# Recognition of a clostridial RQC factor by a nanobody

The target is the RQC P-site tRNA stabilizing factor from Clostridia.

Target sequence: MRIDKYLKVSRLIKRRTLANEACEQGRVKINGKTAKPSSEVNVGDIIEIQFGNSLTKVEVTSVAEHVTKAGSKEMYIIK

Starting nanobody, numbered sequentially along the chain: QVQLVETGGGLVQAGGSLRLSCAASGNFVEILYMGWYRQAPGKQRELVAAIISDSAEQYADSVQGRFTISRDNAKNAVYLQMNSLTPEDTAVYFCNAVVVLAENPTKWYDYWGQGTQVTVSS

Predicted structure:
Amino acid sequence: MRIDKYLKVSRLIKRRTLANEACEQGRVKINGKTAKPSSEVNVGDIIEIQFGNSLTKVEVTSVAEHVTKAGSKEMYIIK
Amino acid sequence: QVQLVETGGGLVQAGGSLRLSCAASGNFVEILYMGWYRQAPGKQRELVAAIISDSAEQYADSVQGRFTISRDNAKNAVYLQMNSLTPEDTAVYFCNAVVVLAENPTKWYDYWGQGTQVTVSS
């Protein structure tokens, strides 16, 4: 699954255009490497998102394409 | 322009509880992140708790299990319930938000409240 879609489906960044822009601005890393919007996300990956001065780190536990709001919280573990 | 208004700080005895509130107002179209930071005298500002979008909750290790963050999307507000307070929790608590503004929908803007004092006496 593309990282920009993963961020939307997981509701970490609910708008795909904003998730895409976050990657283009270098705010998102997968396993320590800056992600492109098209970078692939797999179960077990570590995603880092820079929200201004705050860093959020998650471990990917699921890459489902169609989830409920409640199900989106089961797609990652906050590290 | 965006304004963050904090309320709920004050003086409390050790073991007590406080609830902080932060309401966001202004010309934002989306809040990507809201959270609480604190700064004690002579220390660096540190994360206390945050809510990412309307989903994930993040806590500092020192407050895990004692503090609970929540968000009311209809009011654009975030709350911090602080239980089992100790003198080590004494600090100025700052509300932080990362938002998107209508006039620049691809840029992330970082806003801070003025802070509210929390003092825990032994």

All structures and changes in binding described here are computed predictions, unconfirmed by measurement.

## CDR3 and the surface around target F51

The first mutant combines T106→K, W108→F and D110→E, and is predicted to bind about as well as the starting design, which remains the baseline. Binder K106 still rests against target E21 and adds a backbone hydrogen bond to target Q25. Binder F108 keeps the tryptophan's contacts with target A22 and R27 but not with I13 and F51, and binder I52 loses target L12. Where the aspartate only grazed target G52 and N53, the longer E110 lies against both and hydrogen-bonds to N53. Gains and losses may cancel.

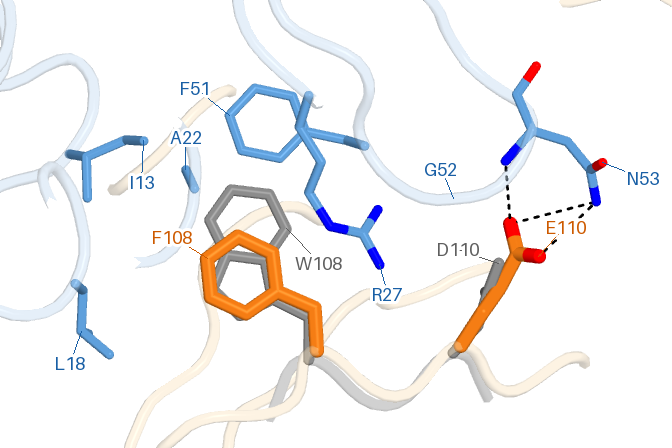
W108→F and D110→E near target I13, A22, R27, F51, G52 and N53, with old side chains gray, new ones orange and target residues blue. Only one of the repeated predictions is pictured each time, with dashes for its possible hydrogen bonds; only those that persist from model to model count as bonds in the text.

The binder is next altered by Y33→F, S55→D and D110→E. Its predicted grip tightens, and this mutant becomes the baseline. Binder F33 gives up a hydrogen bond to target S54 but stays against F51 and S54. Binder D55 keeps the serine's contact with target K73 and adds a backbone hydrogen bond to it, while binder E110 again engages target G52 and N53. An acid beside a lysine and a longer reach toward N53 are both plausible benefits, but no single edit can be credited.

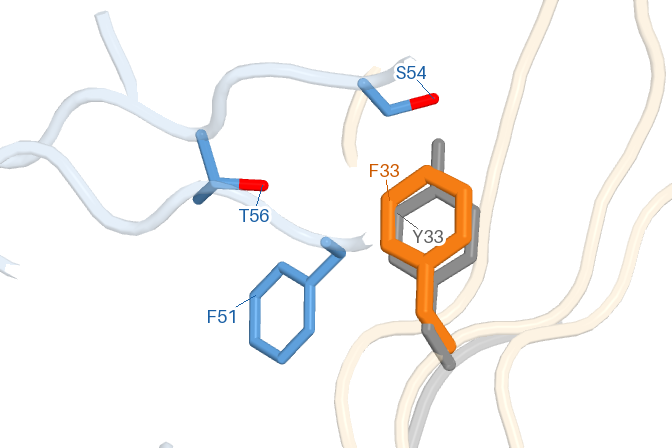
Y33→F beside target F51, S54 and T56.

If the binder takes on T106→K alone, its engagement is expected to stay about the same, so the threonine is kept. Contact with target E21 persists, and the backbone hydrogen bond to target Q25 appears again. No salt bridge forms with E21, which may be why the positive charge brings no advantage.

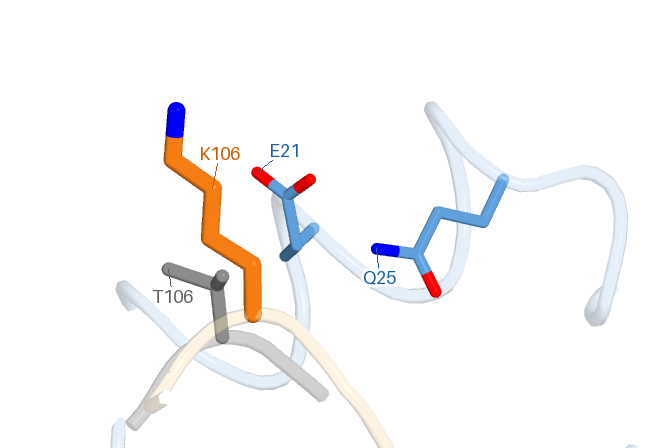
T106→K beside target E21 and Q25.

## CDR1 and CDR2 between target L12 and F51

With I52→Y, the binder is predicted to fall far short of the baseline. The isoleucine sits among target L12, F51 and T56, whereas the mutant cannot be placed reliably on the target. A rigid aromatic ring is probably too bulky for this largely nonpolar space.

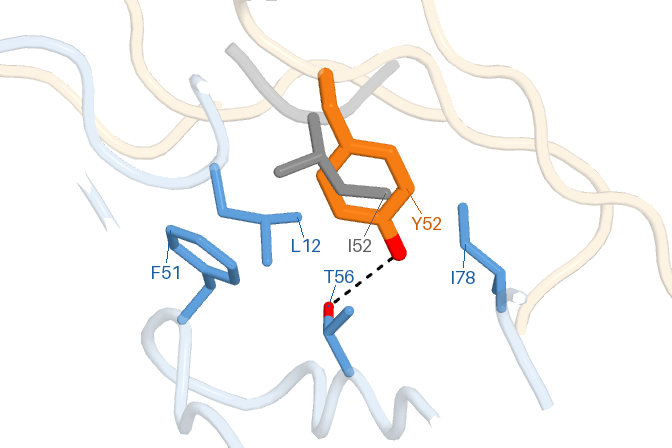
I52→Y among target L12, F51, T56 and I78.

The S53→N mutant is predicted to bind about equally well and is not adopted. Binder S53 hydrogen-bonds to the backbone of target R11. The asparagine does so too, while also bonding to the backbone of target L12 and touching K14. These extra contacts may only repay the cost of removing water from the amide.

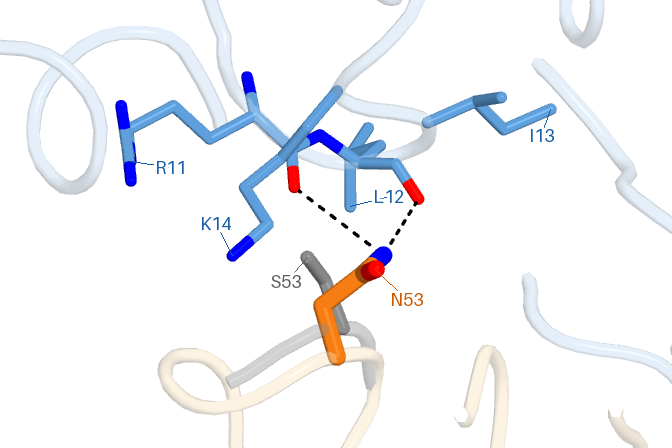
S53→N beside target R11, L12, I13 and K14.

The edits L32→I and P105→L together loosen the modelled grip, and both are dropped. Binder L32 rests on target F51, but the isoleucine, branching closer to its backbone, only skims F51 and L18. Position 105 stays marginal with either side chain. Binder V98, V100 and E110 lose packing against target F51, L18 and N53 respectively, although binder S53 gains target L12 and binder W108 gains target L18. The scattered changes suggest a shift in how the loops sit, which either edit could cause.

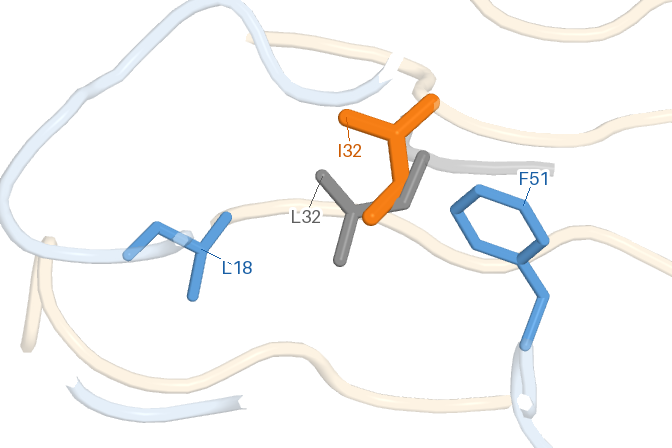
L32→I beside target L18 and F51.

If the binder takes on E30→R, F33→W and S53→R, its engagement is expected to be severely impaired. No dependable model of the complex emerges, and the baseline stands. Binder E30 normally forms a salt bridge with target R15, and binder S53 bonds to the backbone of target R11, so both new arginines would face like charges. The tryptophan may also crowd target F51. Which of these matters most is unresolved.

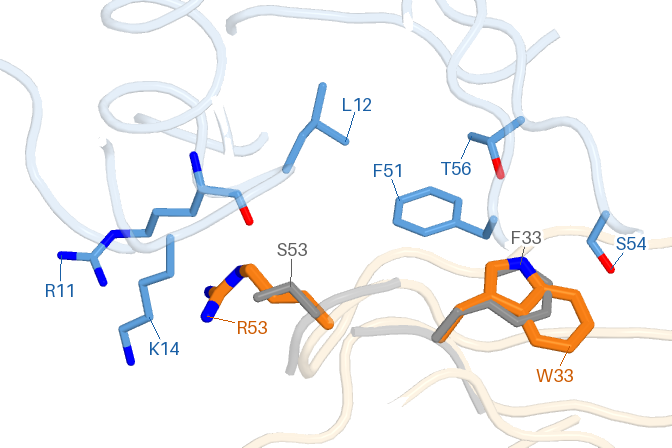
F33→W and S53→R near target R11, L12, K14, F51, S54 and T56.

Carrying I52→V and S53→G, the binder outperforms the baseline in prediction and replaces it. Binder V52 retains target F51 and T56 but no longer reaches L12, and binder G53 lacks the serine's hydrogen bond to target R11. Their neighbor D54, however, now nestles against target R11 and forms a hydrogen bond with it, backbone to backbone. Smaller side chains and the flexibility of glycine may let CDR2 settle closer, though the two edits' shares are unknown.

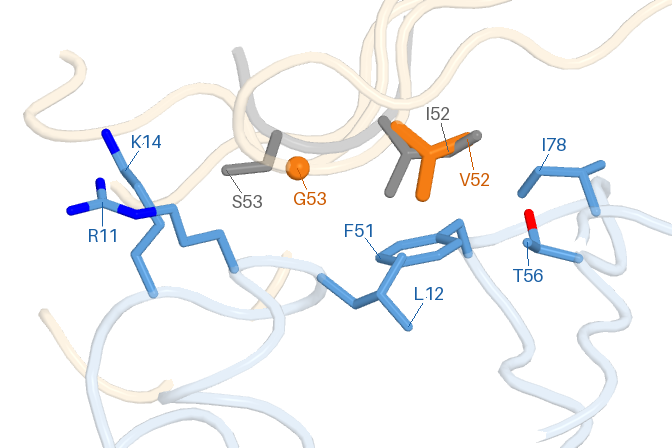
I52→V and S53→G near target R11, L12, K14, F51 and T56.

## The target's basic patches and the rim of F51

The D55→Q mutant is predicted to bind better and becomes the baseline. By this stage, binder D55 has a salt bridge with target K69 as well as its contacts with K73. Glutamine forgoes that bridge and the backbone bond to K73, but lies along both lysines and hydrogen-bonds to target S72 and the backbone of K69. Binder D54 loses its newly gained contacts with target R11. A longer, neutral side chain that both donates and accepts hydrogen bonds appears to suit this helix better than a short acid.

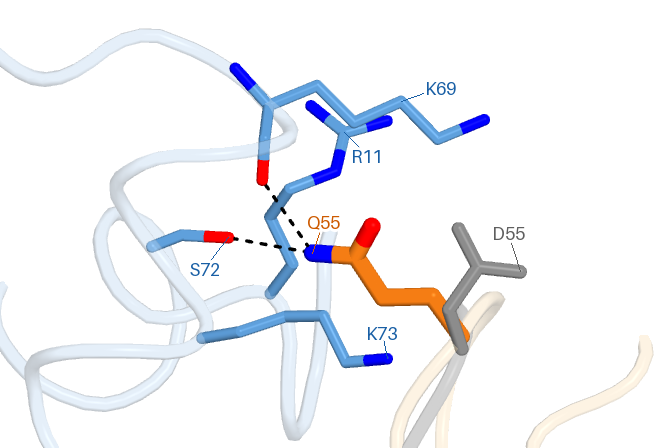
D55→Q beside target R11, K69, S72 and K73.

The binder is then altered by E30→R, F33→G and G53→P. Its computed grip weakens drastically, with no credible bound arrangement, and the edits are discarded. Arginine again reverses the charge facing target R15, glycine removes the ring that rests on target F51 and S54, and proline stiffens CDR2 beside target R11. Any of these could be responsible.

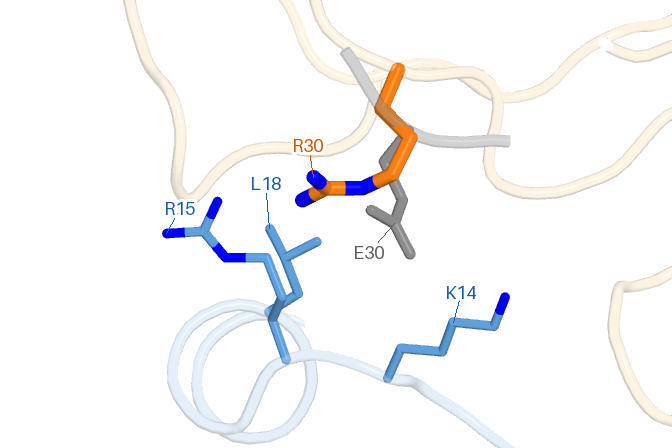
E30→R beside target K14, R15 and L18.

If the binder takes on V98→W, T106→S and E110→Y, its engagement is expected to suffer, so the baseline is retained. Binder W98 keeps the valine's contact with target F51 and extends to G52. Binder S106 matches the threonine, which by now also has the backbone bond to target Q25. Binder Y110 gives up the hydrogen bonds to target N53 and finds no lasting partner. Binder L32 also loses target F51, and framework Y37 loses its bond to target S54, perhaps because the larger rings displace the target.

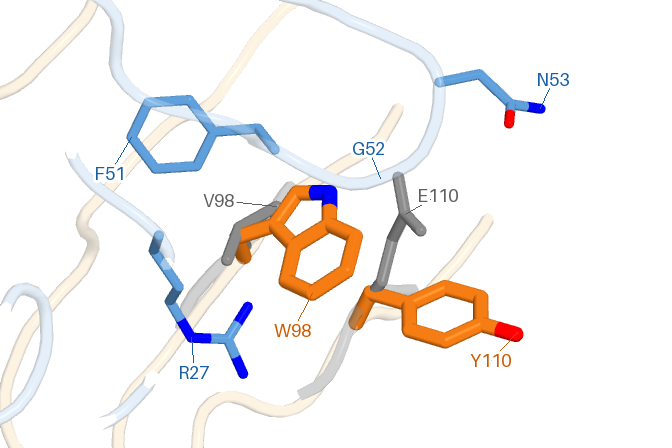
V98→W and E110→Y near target R27, F51, G52 and N53.

With E30→Y and E110→Y, the binder is predicted to underperform the baseline, which stays in place. Binder Y30 touches target R15 and L18 and bonds to the backbone of K14, but cannot make the glutamate's salt bridge with R15. Binder Y110 keeps target G52 and bonds to R27 instead of N53, while binder Y37 comes against target N53. The new contacts seem a poor exchange for those of the two glutamates, whose separate contributions are not resolved.

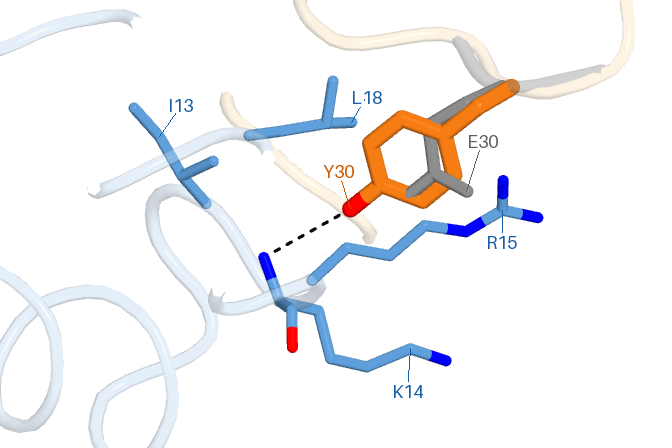
E30→Y beside target I13, K14, R15 and L18.

## CDR2 along target K73 to I78

The E57→L mutant is predicted to bind worse and is set aside. Binder E57 forms a salt bridge with target K73, whereas leucine merely brushes target I78. Binder D54 regains its close backbone contact with target R11, but this evidently does not compensate. As a lone edit, it points to the value of an acid opposite K73.

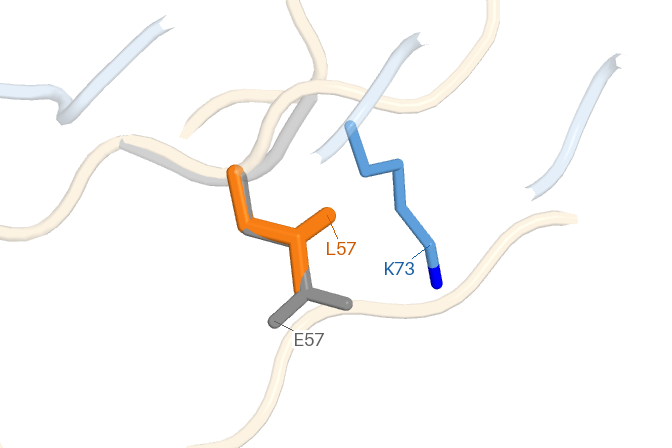
E57→L beside target K73.

Altering the binder by A56→Q loosens its predicted grip, so the alanine stays. Its methyl group rests on target Y76. Glutamine keeps that contact, hydrogen-bonds to Y76 and also reaches target I78. The contacts alone do not explain the loss, although fitting a larger polar group against these mostly nonpolar residues may be costly.

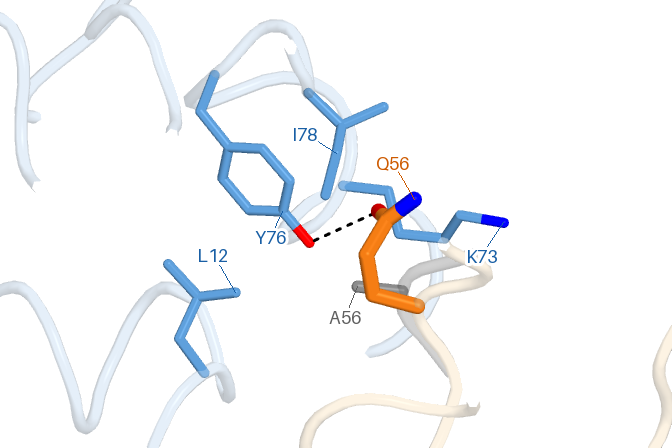
A56→Q among target L12, K73, Y76 and I78.

## Contacts along target R11 to L18

If the binder takes on V29→W, its engagement is expected to be preserved, and the edit is not carried forward. The valine hardly meets target R15, while tryptophan lies against both R15 and L18. This seems to be an edge position, where there is room for bulk but little reward for it.

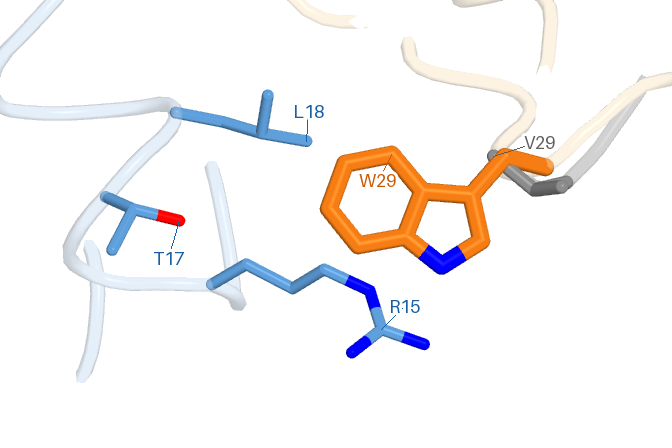
V29→W beside target R15, T17 and L18.

With D54→Q, the binder performs like the baseline in prediction, and the aspartate is kept. Binder D54 forms salt bridges with target R11 and K14. Glutamine instead lies against both and hydrogen-bonds to R11, including backbone to backbone, while binder E30 gains contact with target K14. Close neutral contacts can apparently stand in for charge pairing here.

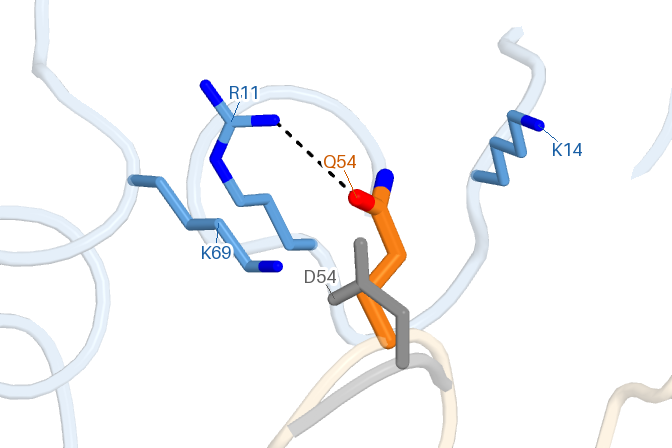
D54→Q beside target R11, K14 and K69.

The mutant with V52→I and E110→D, which restores two starting residues, is predicted to bind worse and is not adopted. Binder I52 recovers contact with target L12, while the shorter D110 loses its hydrogen bonds to target N53 and only grazes that loop. Lost reach is a plausible cause, but the isoleucine may contribute too.

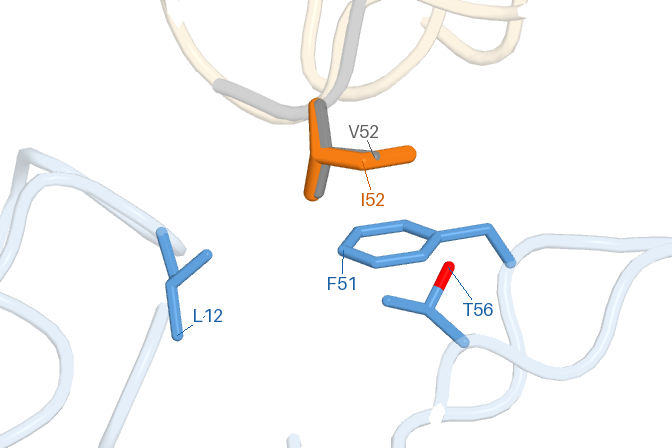
V52→I among target L12, F51 and T56.

## The interface as a whole

The best design is the baseline established by D55→Q. It differs from the start by Y33→F, I52→V, S53→G, S55→Q and D110→E, has a confidently modelled interface, and is predicted to bind far better.

Final sequence: QVQLVETGGGLVQAGGSLRLSCAASGNFVEILFMGWYRQAPGKQRELVAAIVGDQAEQYADSVQGRFTISRDNAKNAVYLQMNSLTPEDTAVYFCNAVVVLAENPTKWYEYWGQGTQVTVSS

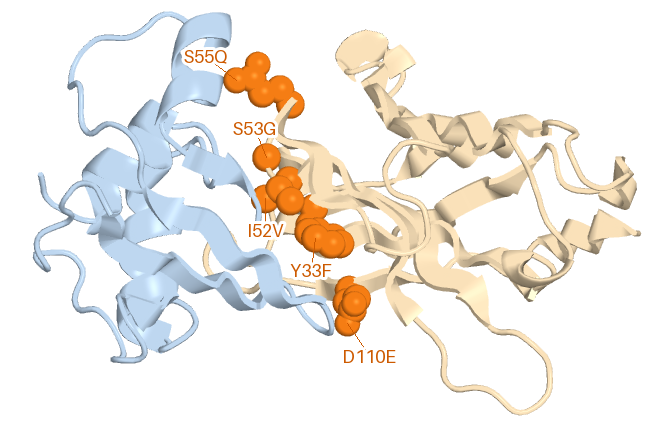
The final complex, with the target pale blue, the binder pale orange and the side chains that differ from the start shown as orange spheres.

The predictions favor a closely fitted nonpolar cluster around target F51, made of binder L32, F33, V52, V98 and W108. In CDR2 they favor compact residues: valine at 52, glycine at 53 and alanine at 56. Binder Y37 and Q58 hydrogen-bond to the target strand from S54 to T56, and binder V100 covers target L18, although none of these was varied.

Around this core, the favored polar side chains are matched to their partners in charge and length. Binder E57 pairs with target K73, binder E30 pairs with target R15, and binder E110 reaches target N53, with the case for the last two resting on combined edits. Glutamine is preferred to aspartate at binder position 55, against target K69, S72 and K73. Position 54 accepts either residue, and positions 29 and 106 tolerate the larger side chains tried.

The predictions argue against tyrosine at binder position 52, glutamine at 56 and leucine at 57. Less directly, they discourage arginines facing the target's basic R11–R15 stretch, added bulk around target F51, and tyrosine or aspartate at binder position 110. They favor side chains that fit the available space, since additional contacts often bring no predicted gain.